# Mutating a minibinder against a TetR family regulator

The target is a TetR family transcriptional regulator from Actinomycetota, possibly a single domain of it. The binding site is a largely helical surface with an adjoining loop, mixing charged, polar and hydrophobic side chains.

Target sequence: MAATRDQIMKAAIQHLNESPAASMAQLAEAVGISRATLHRHFSSRDDLMLALAHRAHDQWEDLQTSSGMVAATASQDRAALERALKALLEGLIEVADEYGFGLTDDRLATHPELKRRADELEEREVVFYAAAQRAGLLRADLPARWISNTVFGLLVAVRESLRNGDVARRDVARLLLDTFLHGAAPEKERA

Starting minibinder, 89 residues: SPIDEANAAGKARVEAAQDKFYDAVWEAIEDPDFGPELLQEVLNLGFDLIATLEANRPAYRGEPEEFDQGLEAAYVAMRQLTAKYRERQ

The two are predicted to dock like this:
């Protein structure tokens, strides 16, 4: 059976995460399809990269709903906000891990359509973090935008740690949540 | 068998022509100096691929959908390349 567009995208993103500079010819070989088949779905490397980025943003948007973030922000209910915060951060690890190559790609970050999408999704999270601050779940003395940027930084750290084999995959949610909520200083020394 | 070897040789000739054409397409799209001479050179590789497919049609007798898809893909790629060129004008 012929590979589907989604199967091609999933295999391509996995190879790009190991070899970000891979050419389309190298991607066709790595995916196990002909150059003709790859070209039929994506006429250029830029077309493939844009499609992969939109797929990641779709996953990110879906997560904002499925984590309970959108509903919790609207309700302002503390218990809902707390559940959504944990679910959102855990889900962001999965989305960022798959997207990987794109988290730090400047061309994708500055592409006008992707930037517009990302700005909208980020703003939703900033509003959510502000709601979590008002509910006492997050410290109130930091700008909500800084909190959002810190989460992004931690997602990059998770990606690099997994790539290098520095941490086990089963530990990354705990490490990210602990670092985000409690900081890096030992508990006794921080007091 | 001799038939299996001949079919494999024909498919290899088509594959080599495909590799040459599609690599050139992708390289042309990324070339900052993509102009009418480069466009024509790559389109000529597309016509060479089409001719190679037709010359080796017997190798695909058991796989007619693969042959038809290969032929259509070449024509589509040539049209898309021309469109990409026009966008940059």
């Amino acid at each position: 059976m012929a590979a589907t567009r989604d199967q091609i995208m999933k295999a391509a993103i996995q190879h790009l995460n190991e070899s970000p500079a891979a050419s389309m010819a190298q991607l066709a070989e790595a995916v196990g399809i002909s150059r003709a088949t790859l070209h039929r779905h994506f006429s250029s490397r830029d077309d493939l990269m844009l499609a992969l980025a939109h797929r990641a943003h779709d996953q990110w948007e879906d997560l904002q709903t499925s984590s309970g973030m959108v509903a919790a922000t609207a309700s302002q209910d503390r218990a809902a906000l707390e559940r959504a915060l944990k679910a959102l951060l855990e889900g962001l690890i999965e989305v960022a891990d798959e997207y990987g190559f794109g988290l730090t790609d400047d061309r994708l970050a500055t592409h006008p359509e992707l930037k517009r999408r990302a700005d909208e999704l980020e703003e939703r999270e900033v509003v959510f973090y502000a709601a979590a601050q008002r509910a006492g779940l997050l410290r109130a003395d930091l700008p909500a935008r800084w909190i959002s940027n810190t989460v992004f930084g931690l997602l990059v750290a998770v990606r690099e740690s997994l790539r290098n084999g520095d941490v086990a995959r089963r530990d990354v949610a705990r490490l990210l949540l602990d670092t985000f909520l409690h900081g890096a200083a030992p508990e006794k020394e921080r007091a | 068998s001799p038939i299996d070897e001949a079919n494999a040789a024909g498919k290899a000739r088509v594959e080599a022509a495909q590799d040459k054409f599609y690599d050139a397409v992708w390289e042309a799209i990324e070339d900052p100096d993509f102009g009418p001479e480069l466009l024509q050179e790559v389109l000529n590789l597309g016509f060479d691929l089409i001719a190679t497919l037709e010359a080796n049609r017997p190798a695909y007798r058991g796989e007619p959908e693969e042959f038809d898809q290969g032929l259509e893909a070449a024509y589509v790629a040539m049209r898309q390349l021309t469109a990409k060129y026009r966008e940059r004008q």

Every structure and binding change described here is computed rather than measured.

In the starting design, binder helix 1 places D19 and D23 in salt bridges with target R35. Binder Y22 lies against target R35, A36 and H39, while binder W26 nestles among target M24, A25, R35, L38 and H39 and hydrogen-bonds to the S43 backbone. Each round mutates the current lead, initially this design, and is judged against it.

## Round 1: V42->T + K84->L

Does V42->T + K84->L improve, impair, or maintain binding?

Prediction: It likely impairs binding greatly. Binder V42, in helix 2, has no consistent target contact, and K84, in helix 3, forms a salt bridge with target D47. The variant cannot be placed reliably on the target. Threonine adds polarity and leucine removes a charge, but their effects cannot be separated.

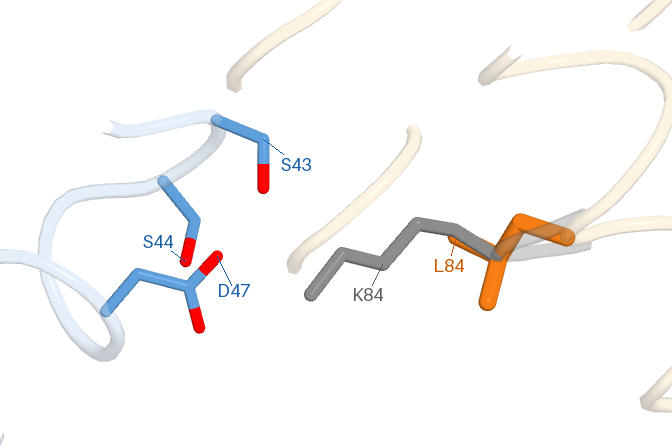
K84->L near target S43, S44 and D47, with the old side chain gray, the new one orange and target residues blue. Each close-up shows one of several predicted models, with close polar atoms joined by dashes; the discussion ignores those that don't recur across predictions.

## Round 2: D19->S + A77->M

Plainly, does D19->S + A77->M help or harm binding?

Prediction: It harms binding severely, and the binder's placement becomes uncertain. Serine lacks the charge that binder D19 offers target R35. Methionine adds bulk in helix 3, where binder A77 just grazes target H39. Either mutation could be responsible.

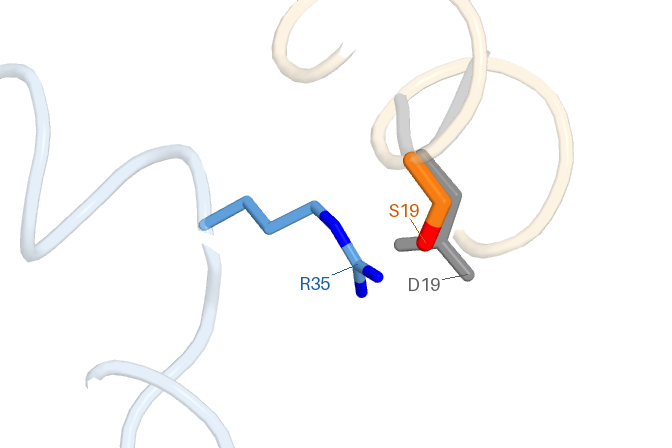
D19->S beside target R35, with the variant laid onto the earlier design's pose.

## Round 3: D19->E

Consider D19->E. Does it raise, lower, or preserve binding to the target?

Prediction: It lowers binding. Glutamate keeps the charge that pairs binder D19 with target R35, yet no dependable complex emerges. Its extra methylene may spoil the fit, suggesting that length matters here.

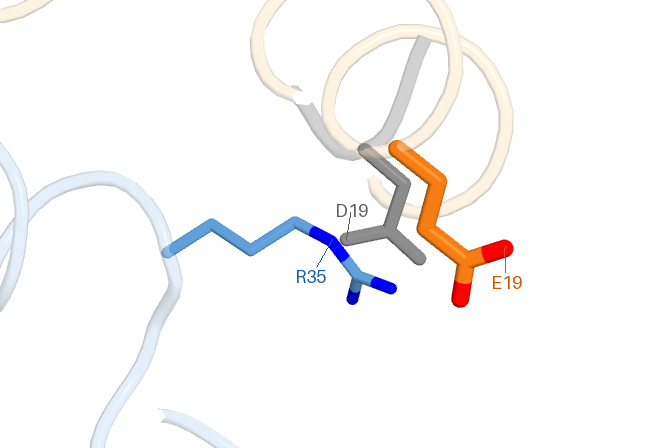
D19->E beside target R35.

## Round 4: I29->Q

Is binding better after I29->Q, or not?

Prediction: Better, by a wide margin. Binder I29, in helix 1, rests against target S44. Glutamine keeps that contact and adds a hydrogen bond to the backbone of target S43. Loops often leave backbone groups available, which probably explains why an amide suits this spot better than a hydrocarbon. This variant becomes the current lead.

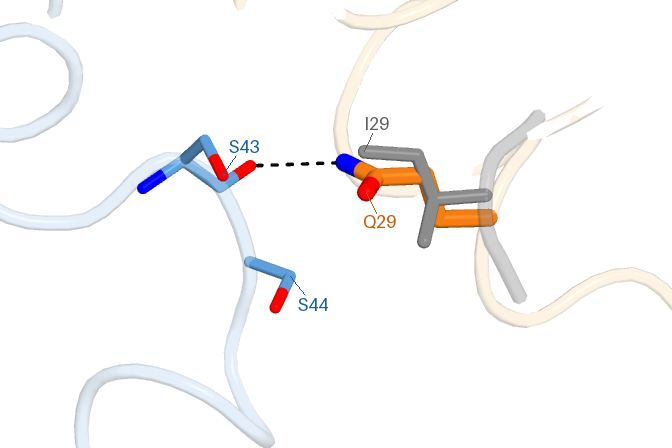
I29->Q beside target S43 and S44.

## Round 5: A77->H

Would you estimate that A77->H improves, impairs, or maintains binding?

Prediction: It likely impairs binding greatly. Binder A77 only brushes target H39, and with histidine in its place the docking is unresolved. The ring may need more room than the gap beside helix 3 provides.

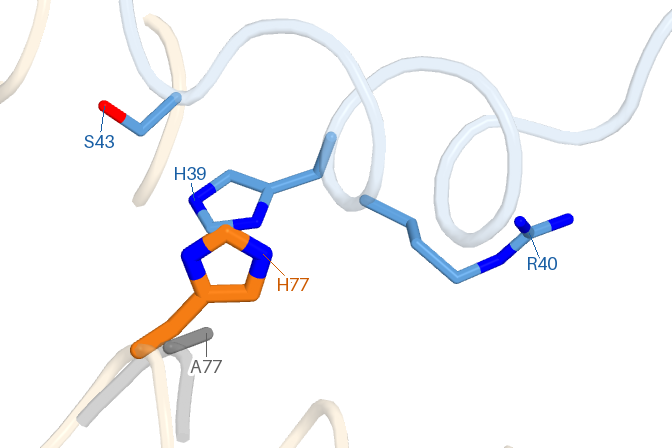
A77->H near target H39, R40 and S43, with the variant laid onto the earlier design's pose.

## Round 6: A73->D

Does A73->D help or harm binding?

Prediction: It helps. Binder A73, in helix 3, makes no lasting target contact, whereas aspartate forms a salt bridge with target R40. Binder Q69 also settles against that arginine. Engaging this positive side chain plausibly gives helix 3 an extra anchor. The current lead now carries I29->Q + A73->D.

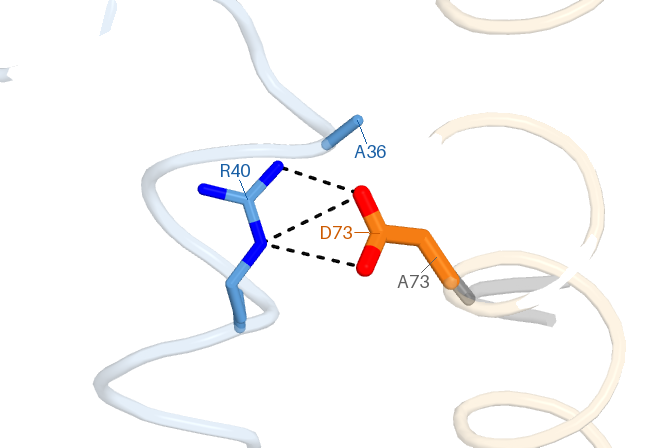
A73->D near target A36 and R40.

## Round 7: E15->R

Consider E15->R. Does it raise, lower, or preserve binding?

Prediction: It roughly preserves binding. Neither glutamate nor arginine at this position in binder helix 1 engages the target consistently, which probably explains why reversing the charge matters little. The current lead keeps E15.

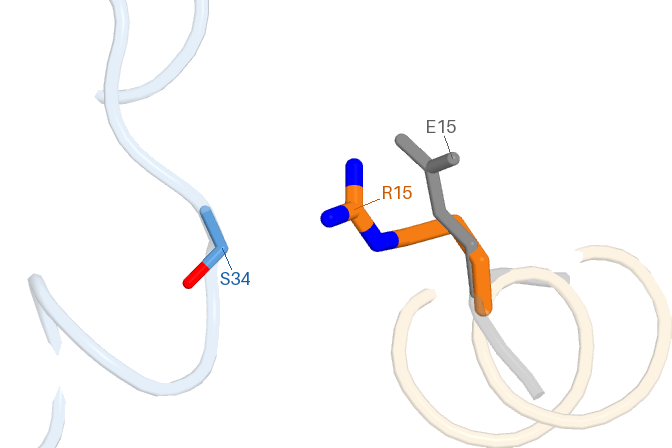
E15->R with target S34.

## Round 8: D19->R + E30->K

Is binding better after D19->R + E30->K, or not?

Prediction: No, it is far worse, and the complex has no trustworthy arrangement. Binder E30, in helix 1, sits near the likewise negative target D46, so lysine could ease a repulsion. Arginine at binder position 19, however, would face target R35 with a like charge. That may dominate, although the pair does not isolate it.

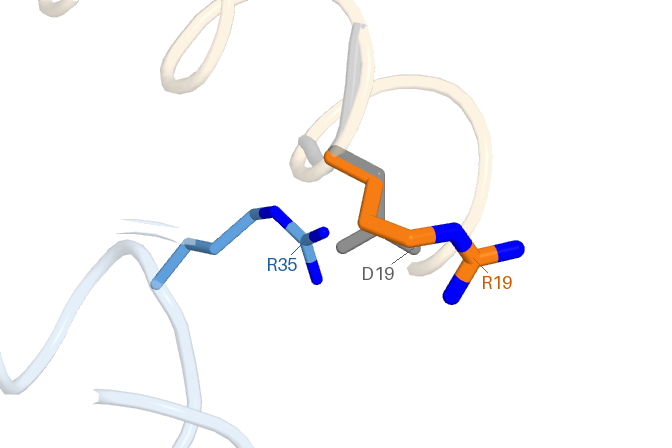
D19->R beside target R35, with the variant laid onto the earlier design's pose.

## Round 9: E27->A

Does E27->A improve, impair, or maintain binding?

Prediction: It likely maintains binding. Although binder E27 neighbors W26 in helix 1, neither it nor alanine holds a contact with the target. Adjacent residues in a helix point in different directions, so one can be central and the next dispensable. The mutation is not carried forward.

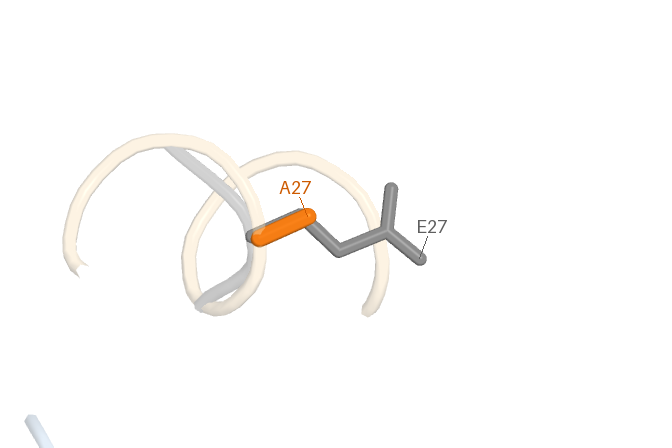
E27->A, with no target residue close enough to be drawn.

## Round 10: D23->R + Q80->S

Put plainly, does D23->R + Q80->S help or harm binding?

Prediction: It harms binding badly. The salt bridge from binder D23 to target R35 gives way to two positive charges close together. In helix 3, binder Q80 skims target H39 and S43, and serine retains only the faint S43 contact. Binder D73 gains packing against target R40, without rescuing the design. Repulsion at R35 is the likelier cause, but neither mutation is tested alone.

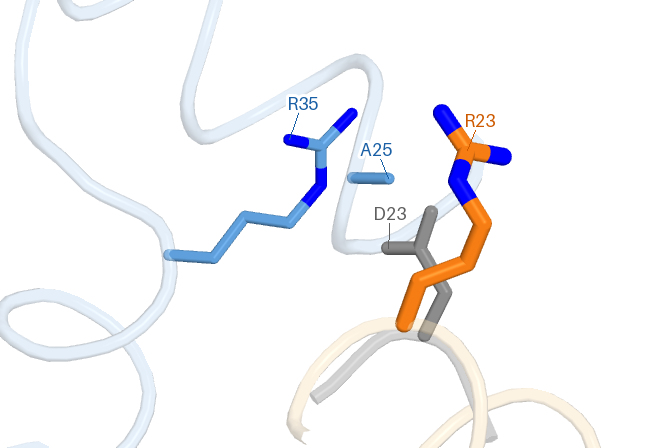
D23->R near target A25 and R35.

## Round 11: Q18->Y

Consider Q18->Y. Does it raise, lower, or preserve binding?

Prediction: It lowers binding sharply. Binder Q18, in helix 1, scarcely reaches target A36, while tyrosine lies against it. That added contact does not explain the loss, and the current lead keeps glutamine.

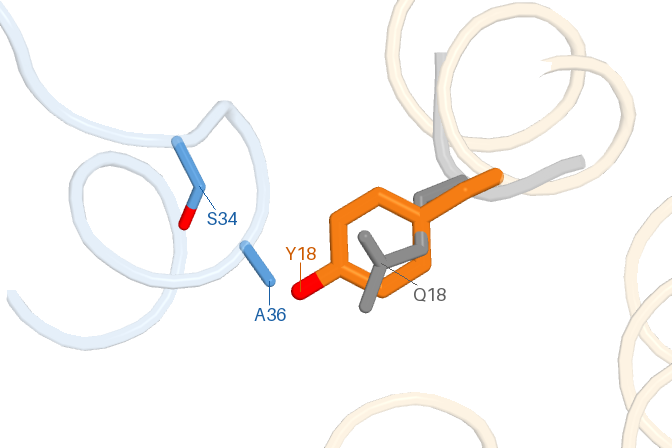
Q18->Y near target S34 and A36.

## Round 12: D19->N + K84->E

Is binding better after D19->N + K84->E, or not?

Prediction: Better, yes. Binder N19 stays against target R35, with a hydrogen bond replacing the salt bridge. Binder E84 loses lysine's salt bridge to target D47 and finds no regular partner.

Asparagine is close to aspartate in size, which may preserve the fit. The contacts do not account for the gain, and neither mutation can be credited alone, but these two salt bridges appear dispensable. Both mutations join the current lead.

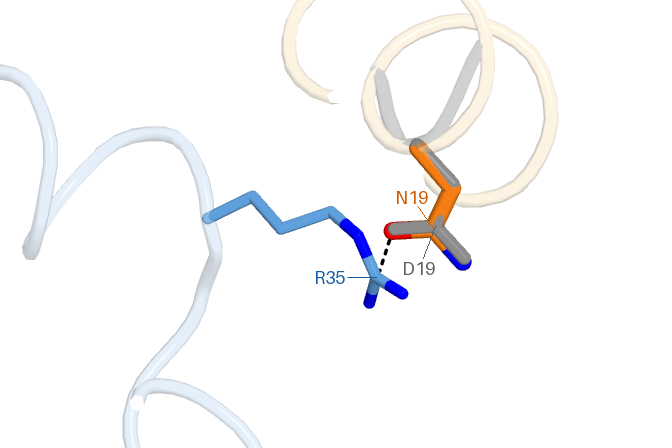
D19->N beside target R35.

## Round 13: A77->I

Would you estimate that A77->I improves, impairs, or maintains binding?

Prediction: It likely impairs binding. Isoleucine meets target H39 more fully than alanine does, but binder Q69 loses its contact with target R40. The branched side chain may nudge helix 3 out of position.

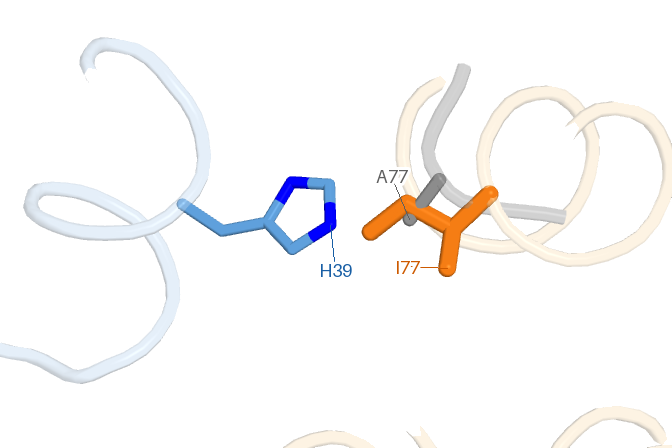
A77->I beside target H39.

## Round 14: Q80->M

Does Q80->M help or harm binding?

Prediction: Neither, really. Binder Q80 has glancing contacts with target H39 and S43, and methionine trades them for a firmer one with S43 alone. The exchange seems about even, so the current lead keeps Q80.

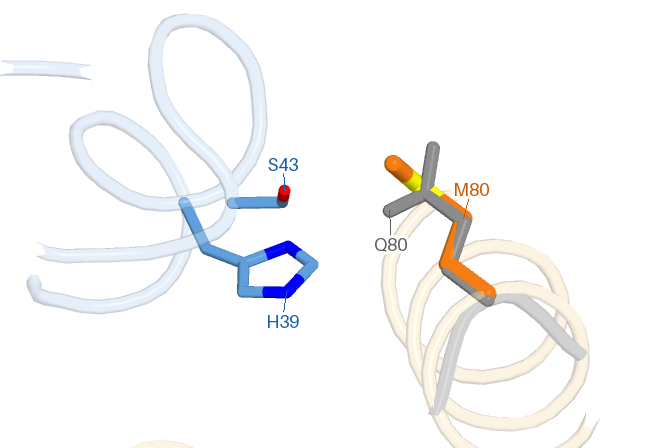
Q80->M near target H39 and S43.

## Round 15: A77->R

Consider A77->R. Does it raise, lower, or preserve binding?

Prediction: It lowers binding steeply. Unlike alanine, binder R77 presses against target H39 and S43 and hydrogen-bonds to both the side chain and backbone of H39. Meanwhile, binder W26 loses its hydrogen bond to the target S43 backbone and gains one to H39. The added bulk probably disturbs a better arrangement, consistent with the other enlargements at this position.

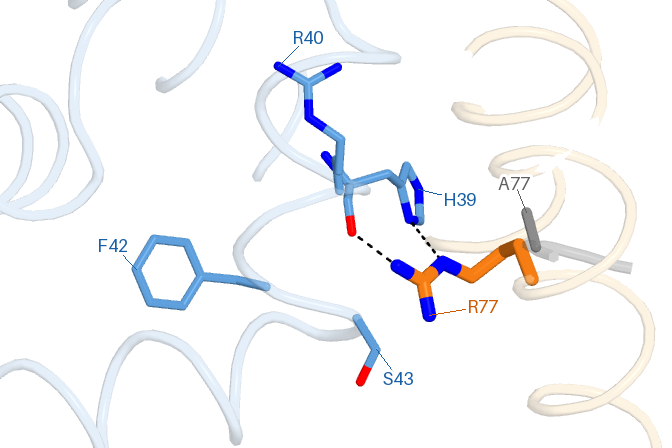
A77->R near target H39, R40, F42 and S43.

## The resulting design

The best design overall comes from round 12 and carries D19->N + I29->Q + A73->D + K84->E. Its interface is confidently modelled, and its predicted binding is far better than that of the starting design.

Final sequence: SPIDEANAAGKARVEAAQNKFYDAVWEAQEDPDFGPELLQEVLNLGFDLIATLEANRPAYRGEPEEFDQGLEDAYVAMRQLTAEYRERQ

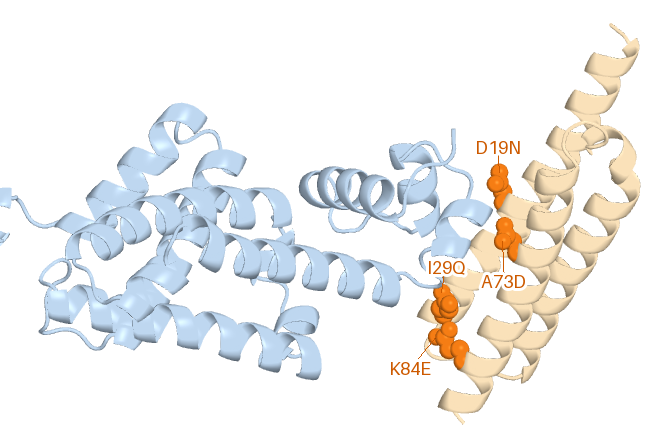
The whole final complex, with the target pale blue, the binder pale orange and side chains that differ from the start as orange spheres.

## What this target wants from a binder

The predictions favor an interface built on binder helix 1. The aromatic Y22 and W26 cover the patch around target R35 and H39, although neither is tested by mutation. Target R35 is best served by an acidic side chain at binder position 23 and a short polar one at 19, where the best design has asparagine, introduced together with E84. The clearest individual gains come from glutamine at binder position 29, which bonds to the target S43 backbone, and aspartate at 73, which pairs with target R40 alongside binder Q69.

The predictions also favor keeping binder position 77 as small as alanine and avoiding tyrosine at 18 and glutamate at 19. Arginine at 19 or 23 looks unfavorable too, though that evidence comes from paired mutations. Binder positions 15, 27 and 80 tolerate the substitutions tried. Overall, well-placed polar partners improve predicted binding here, while extra contact gained through bulk does not.